Designing a minibinder against a Vibrio DUF3019 protein

The target is a DUF3019 domain-containing protein from Vibrio, and the sequence used may be just one domain of it. The binding site is a largely nonpolar helix face with charged residues at one end and strands alongside.

Target sequence: MKHKLFIALGLSLFGTAAMAQSLPPASIQSLGCDQATNRCSLTLNLEQVGPAECTANQITWESDSEQGKLAVALLSSAMMTNHQVEIELSNACYNALPELASFNVLARKSVK

Starting binder, 76 residues: SIIDAMTLDEVLELAEGIPDSPSMSDILKRVKKRYLKLVRRMKREAKAAPGDSEEDKEARRRFKQLVKFFVVAFAN

Here is the predicted structure of the unmutated complex.
Amino acid sequence: MKHKLFIALGLSLFGTAAMAQSLPPASIQSLGCDQATNRCSLTLNLEQVGPAECTANQITWESDSEQGKLAVALLSSAMMTNHQVEIELSNACYNALPELASFNVLARKSVK
Amino acid sequence: SIIDAMTLDEVLELAEGIPDSPSMSDILKRVKKRYLKLVRRMKREAKAAPGDSEEDKEARRRFKQLVKFFVVAFAN
Repeated sequence: MKHKLFIALGLSLFGTAAMAQSLPPASIQSLGCDQATNRCSLTLNLEQVGPAECTANQITWESDSEQGKLAVALLSSAMMTNHQVEIELSNACYNALPELASFNVLARKSVK
Repeated sequence: SIIDAMTLDEVLELAEGIPDSPSMSDILKRVKKRYLKLVRRMKREAKAAPGDSEEDKEARRRFKQLVKFFVVAFAN
């Protein structure tokens, strides 16, 4: 308690990173991008994700950075080839949506 | 079969195995090449699926969507 409380109370409001999440393996249901805002979002086959400040069924990220472009390419290919993903959310929110921090694309079963 | 996983193994390798030393631009170029292989494969599958079944319609829709994502990730 004291170890986290000292830093958080000195600078900001409560629990800024308390709800950062690593999500279980999930399938991408949809993915869309808006080039006017340079934002993409996806939905998983999970109902509600993210911290209390931005719990939603969508996850968002910036698409115009090199890392965001990489995420578009890899997550869209995972969706198209029916691979599951593991998503890690940051503690940030954008328009009430949880922000993507990182992801892994999981291998499919090799036996049919 | 094992061969069915090769192109996705290439995608996973790009996501997990890219070291910090290469520039992000070099990483994107490598991903672009492999993404184009996926685009070409999905184009072939869409062309092989000209009918009105749900499977055929989905194959054509997926190809069109993949092209849109290619533009977001790699155009200009």

All structures and effects on binding described here are computed predictions, and none is a laboratory measurement. Each mutant is made from and compared with the reference, meaning the best design so far. The first reference is the starting binder, which meets the target mainly through its helices 2 and 3.

Binder L12 has no steady target contact, while R62 rests against target M80 and hydrogen bonds to its backbone. What happens to affinity when L12E and R62V are introduced?

Result: Predicted affinity falls, and no reliable bound arrangement emerges. Valine may be too short to cover target M80 as arginine does, though the new charge at binder position 12 could also contribute.

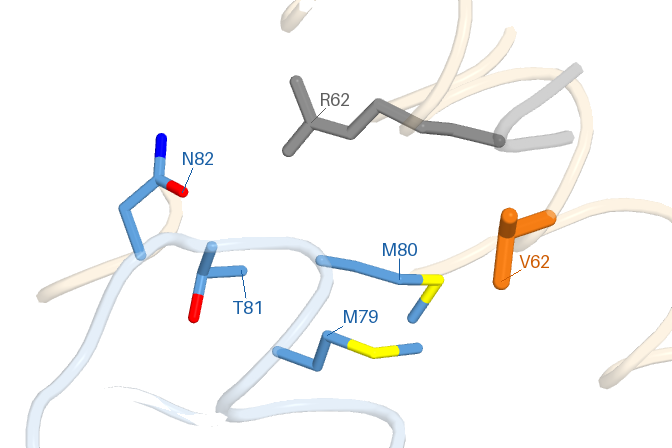
R62V is shown near target M79, M80, T81 and N82, with the old side chain gray, the new one orange and target residues blue. In every panel, a dashed line is a polar contact in that particular model; the text goes by what most predictions agree on, which may be fewer bonds.

Binder V72 nestles against target C33, Q35 and V72, whereas binder L12 lies off the interface. Is the L12T, V72K mutant a stronger or weaker binder than the reference?

Result: Much weaker, by prediction, with no dependable placement on the target. A long, charged lysine probably suits this compact, mostly nonpolar spot poorly, although its effect is not separated from that of L12T.

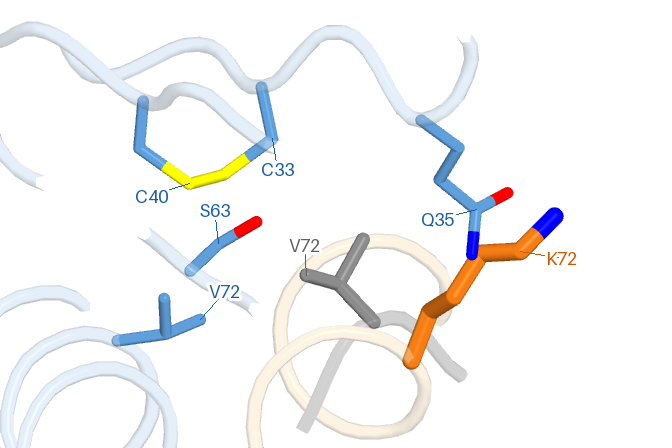
V72K is shown with target C33, Q35, C40, S63 and V72.

Binder L28 lies against target E66, K69 and L70. Binder M42 only grazes target M80, and D4 makes no lasting contact. Do D4E, L28I and M42Q damage binding?

Result: They do; predicted binding suffers badly, and the docking becomes uncertain. Isoleucine branches close to the backbone and may sit awkwardly in helix 2, while glutamine adds polarity beside target M80. Either could be responsible.

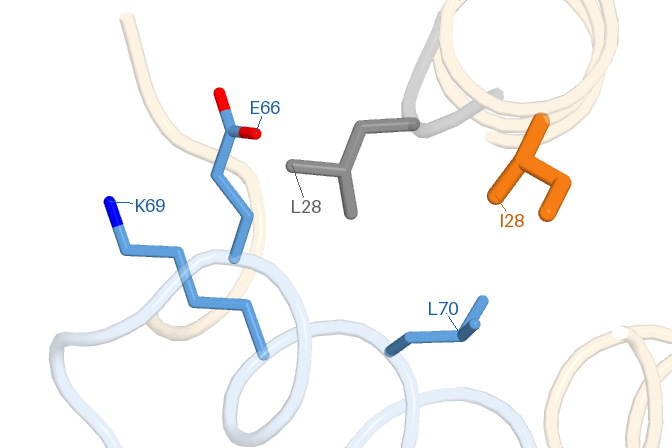
L28I is shown with target E66, K69 and L70.

Binder V72 and A73 both touch target V72, and the former also reaches target C33 and Q35. Any binding penalty from V72A with A73G?

Result: Yes, a large predicted penalty, leaving no trustworthy complex. Both substitutions remove nonpolar surface, and glycine may also loosen the end of helix 3.

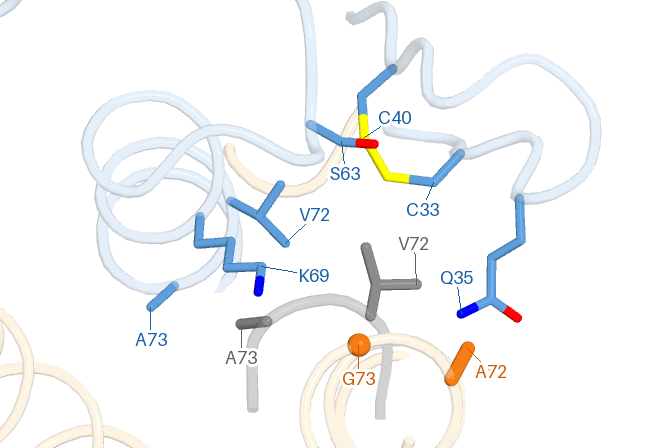
V72A and A73G are shown with target residues including C33, Q35, V72 and A73.

Binder S25, in a loop, brushes target E66, and binder Q65 leans on target M80. How does affinity respond to S25H and Q65M?

Result: Predicted affinity holds steady, and the reference stays. H25 still only brushes target E66, and M65 keeps the contact with target M80. The binder shifts, bringing its L14 against target L74. Methionine and glutamine are similar in length, which may let either serve at position 65.

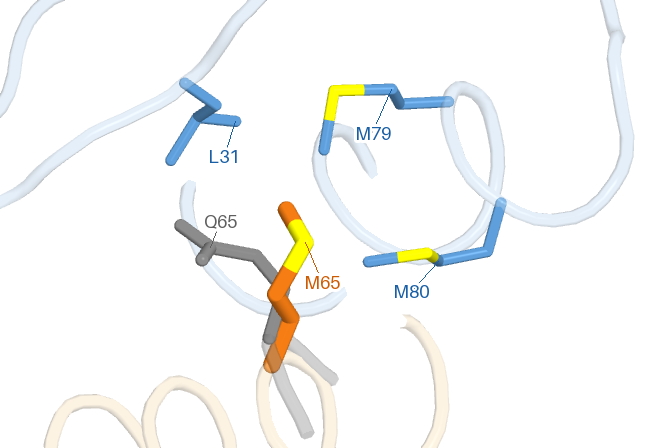
Q65M is shown with target L31, M79 and M80.

Binder F74 covers target A73, while binder E16 has no regular partner on the target. Is the E16D, F74Y mutant stronger or weaker than the reference?

Result: Far weaker in the prediction, which cannot settle on a binding position. Tyrosine's added hydroxyl may be hard to accommodate against a nonpolar alanine, though E16D is present too.

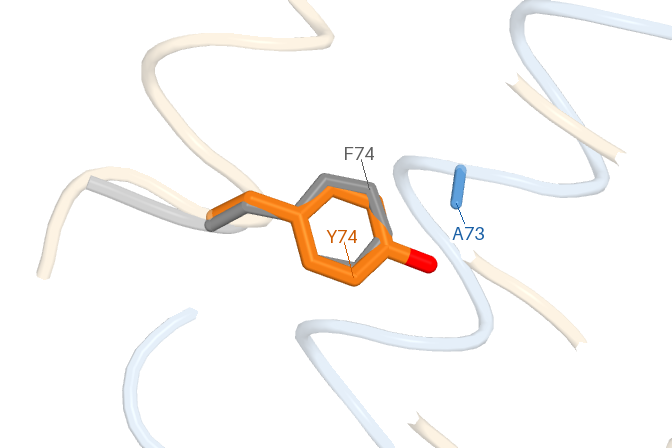
F74Y is shown with target A73.

Binder S25 skims target E66, binder V72 meets target C33, Q35 and V72, and binder A73 also meets target V72. Do S25H, V72L and A73Q harm binding?

Result: They do; modelled binding suffers severely, with no credible bound structure. Since S25H is tolerated alongside Q65M, suspicion falls on the larger side chains at 72 and 73, which may crowd a close approach between helices.

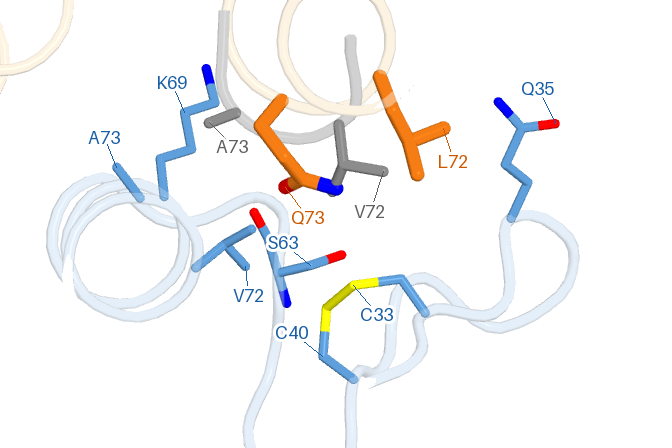
V72L and A73Q are shown with target residues including C33, Q35, K69 and V72.

Binder L8 has no stable hold on the target, and binder A73 sits against target V72. Any binding penalty from L8F with A73N?

Result: Yes, a heavy computed penalty, and the binder's position is unresolved. Asparagine is larger and more polar than alanine, so it may disrupt that close fit, but the bulky ring at position 8 cannot be excluded.

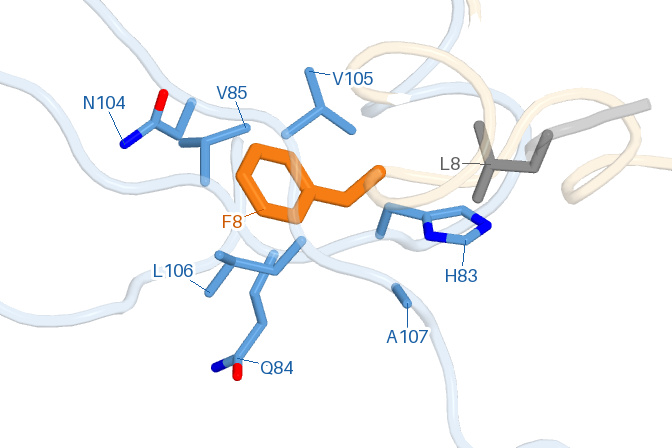
L8F is shown with target residues including H83, V85, V105 and A107.

Binder V31 touches target L70, and binder F69 sits among target L31, V72, S76, M79 and M80. What happens to affinity with V31D and F69M?

Result: Predicted affinity falls sharply, and no convincing complex remains. Aspartate puts a charge against leucine, and flexible methionine may fill the pocket less well than a flat ring. Both are plausible causes.

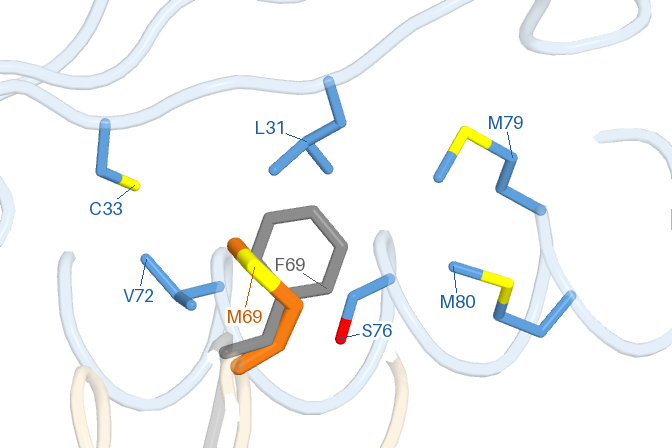
F69M is shown with target L31, C33, V72, S76, M79 and M80.

Binder V11 makes glancing contact with target L74, and binder V72 fits against target C33, Q35 and V72. Is the V11A, V72T mutant stronger or weaker than the reference?

Result: Much weaker, as modelled, with no well-defined docking. Threonine has nearly the shape of valine, so polarity alone may be costly here. Alternatively, the smaller residue at 11 may weaken the binder's own packing.

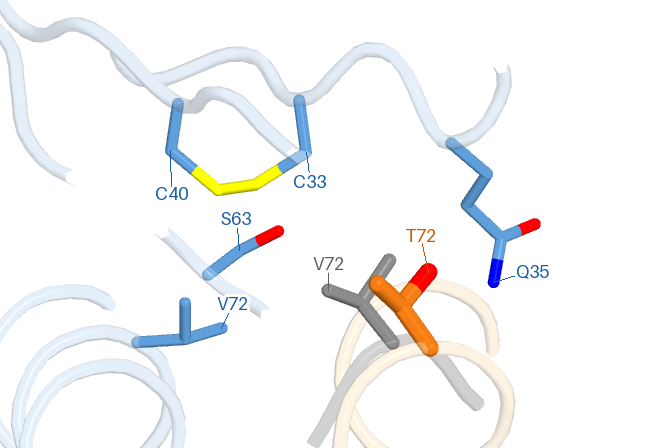
V72T is shown with target C33, Q35, C40, S63 and V72.

Binder L28 contacts target E66, K69 and L70, while binder E16 makes no consistent contact. Do E16Y and L28R damage binding?

Result: They don't; predicted binding improves, and this mutant becomes the reference. Y16 finds no steady partner, and R28 lies near the like charge of target K69, so neither explains the gain directly. Elsewhere, binder Q65 gains a hydrogen bond to the backbone of target L31, and binder F69 reaches target C33. Better seating against the strands may be the benefit.

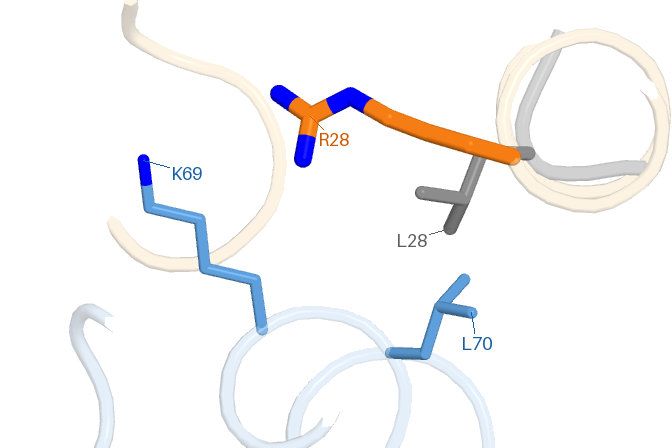
L28R is shown with target K69 and L70.

Neither binder L14, in helix 1, nor P50, in a loop, steadily touches the target. Any binding penalty from L14F with P50T?

Result: None; it's a predicted bonus, and both substitutions join the reference. Neither new residue holds on to the target, but binder L8 now rests against target S77. The effect may be indirect, perhaps through the positioning of helix 1.

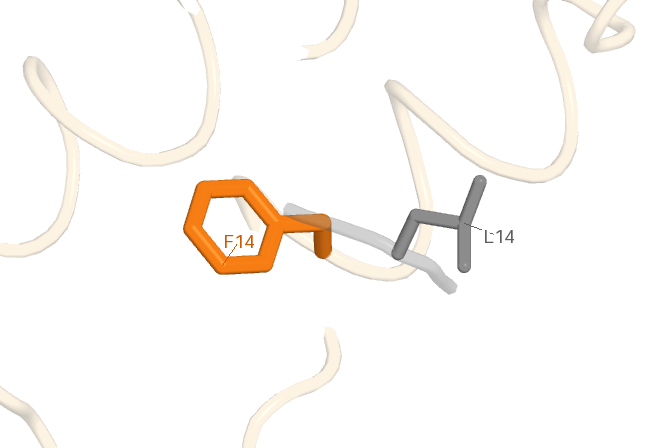
L14F is shown, with no target residue near enough to draw.

Binder I27 now only grazes target L70, and binder R62 still lies along target M80 and hydrogen bonds to its backbone. What happens to affinity with I27L and R62K?

Result: Computed affinity stays about level, so neither substitution is kept. L27 meets target L70 more fully, K62 touches target M80 without the hydrogen bond, and binder L8 leaves target S77. Gains and losses may cancel, or that bond may matter little.

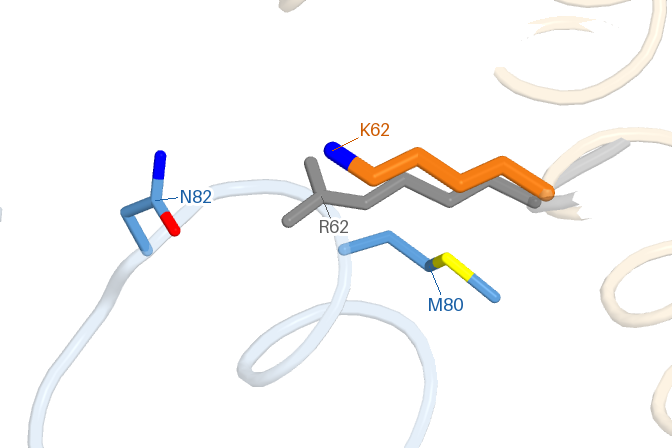
R62K is shown with target M80 and N82.

Binder L8 contacts target S77, A78, H83 and V105. Binder Y35 covers target A73 and S77 and hydrogen bonds to target S76, while binder L38 meets target S77 and T81. Is the L8G, Y35R, L38K mutant stronger or weaker than the reference?

Result: Far weaker, by prediction, with no reliable fit to the target. Glycine removes a contacting side chain, and the new positive charges face an uncharged stretch of helix. Any of these changes could undermine the packing.

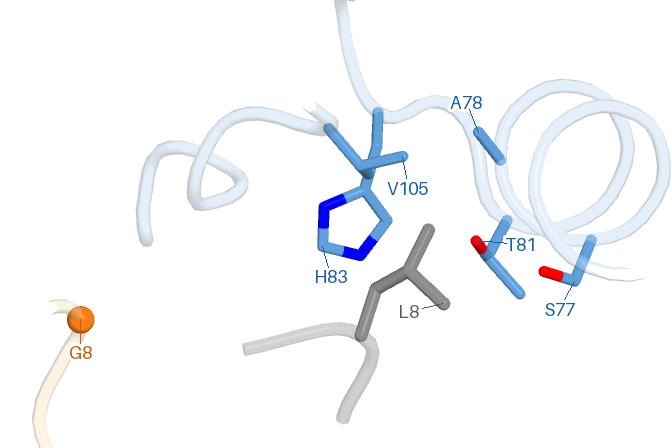
L8G is shown with target S77, A78, T81, H83 and V105.

Binder V31 rests on target L70, and binder L38 on target S77 and T81. Do V31F and L38F impair binding?

Result: They do; expected binding suffers greatly, and the bound arrangement is unclear. Both positions stay hydrophobic, so size or shape is the likely problem: one or both rings may hold helix 2 away from the target.

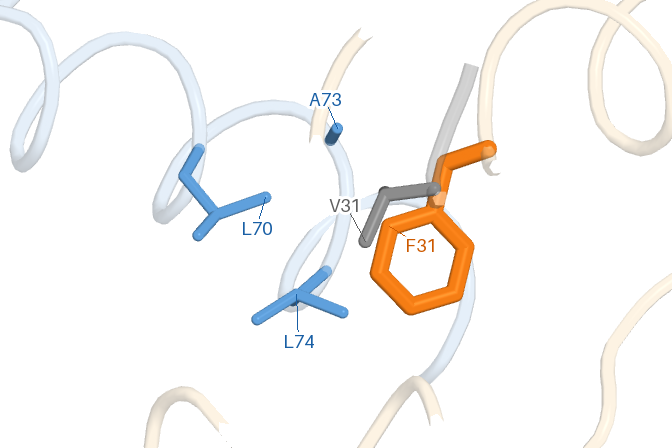
V31F is shown with target L70, A73 and L74.

Binder Y16 lightly brushes target F103, binder E54 is off the interface, and binder R62 both touches and hydrogen bonds to target M80. Any binding penalty from Y16D, E54D and R62K?

Result: None; it's a large predicted bonus, making this the reference. Neither aspartate steadily contacts the target, and K62 stays against target M80 without the hydrogen bond. The binder shifts, so that its S25 hydrogen bonds to target E66 and its R28 lies against target K69. Binder L8 and M24 leave target S77 and E66, respectively. The new seating may explain the gain, which cannot be assigned to one substitution; R62K brings no net gain when paired with I27L.

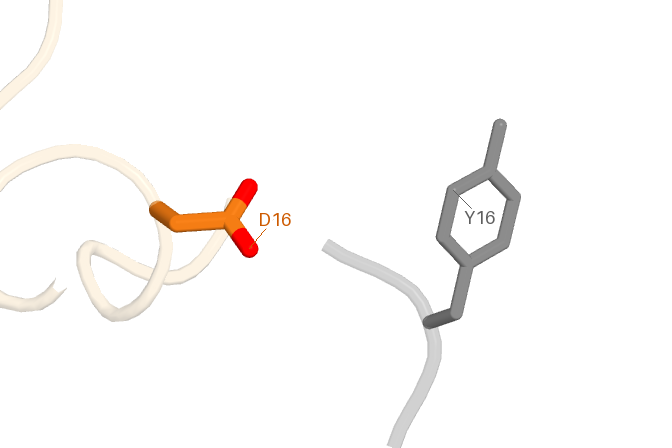
Y16D is shown, with no target residue close enough to include.

Binder M42 now presses against target M80, while binder F70 has no sustained target contact. What happens to affinity with M42L and F70M?

Result: Predicted affinity drops steeply, and the reference stands. Neither new residue keeps a steady contact. The binder shifts, its M24 returning to target E66 as its S25 hydrogen bond and its R28 packing against target K69 disappear. Leucine may lack methionine's reach, or F70M may disturb the binder's internal packing.

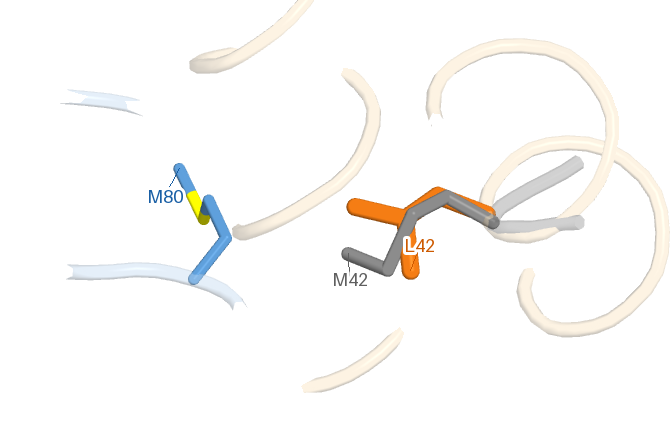
M42L is shown with target M80.

The best design overall is the Y16D, E54D, R62K mutant, which is predicted to bind far better than the starting binder and has a confidently modelled interface. Relative to the start, it carries L14F, E16D, L28R, P50T, E54D and R62K.

Final sequence: SIIDAMTLDEVLEFADGIPDSPSMSDIRKRVKKRYLKLVRRMKREAKAATGDSDEDKEARRKFKQLVKFFVVAFAN

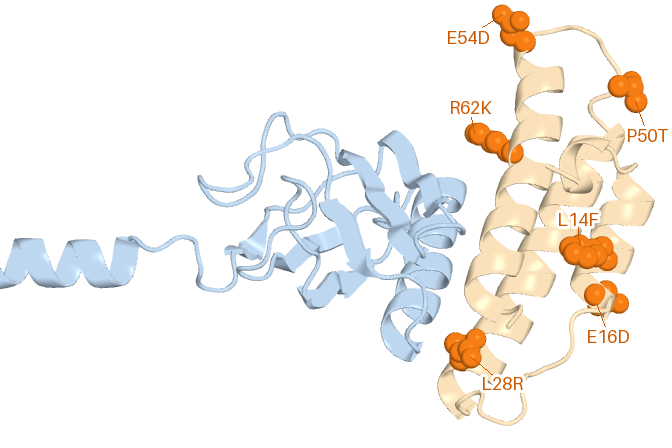
The whole final complex is shown with the target pale blue, the binder pale orange and the side chains that differ from the start as orange spheres.

Because the substitutions come in groups, preferences at single positions are inferences. On binder helix 3, the predictions favor a closely fitted nonpolar surface: phenylalanine at 69 for the pocket around target L31, V72 and M79, then valine at 72, alanine at 73 and phenylalanine at 74. On helix 2, they favor modest aliphatic side chains at 27, 31 and 38, with tyrosine at 35 to hydrogen bond to target S76.

At one end of the site, the predictions favor surrounding target M80 with binder M42, K62, Q65 and L66, where reach seems to matter more than a backbone hydrogen bond. At the charged end, the favored design pairs target E66 with binder S25 through a hydrogen bond and with binder R28 through a salt bridge. The predictions disfavor mutants that bring charge to binder positions 31, 35, 38 or 72, put rings at 31 and 38, alter the size or polarity of 72 through 74, or replace M42 or F69.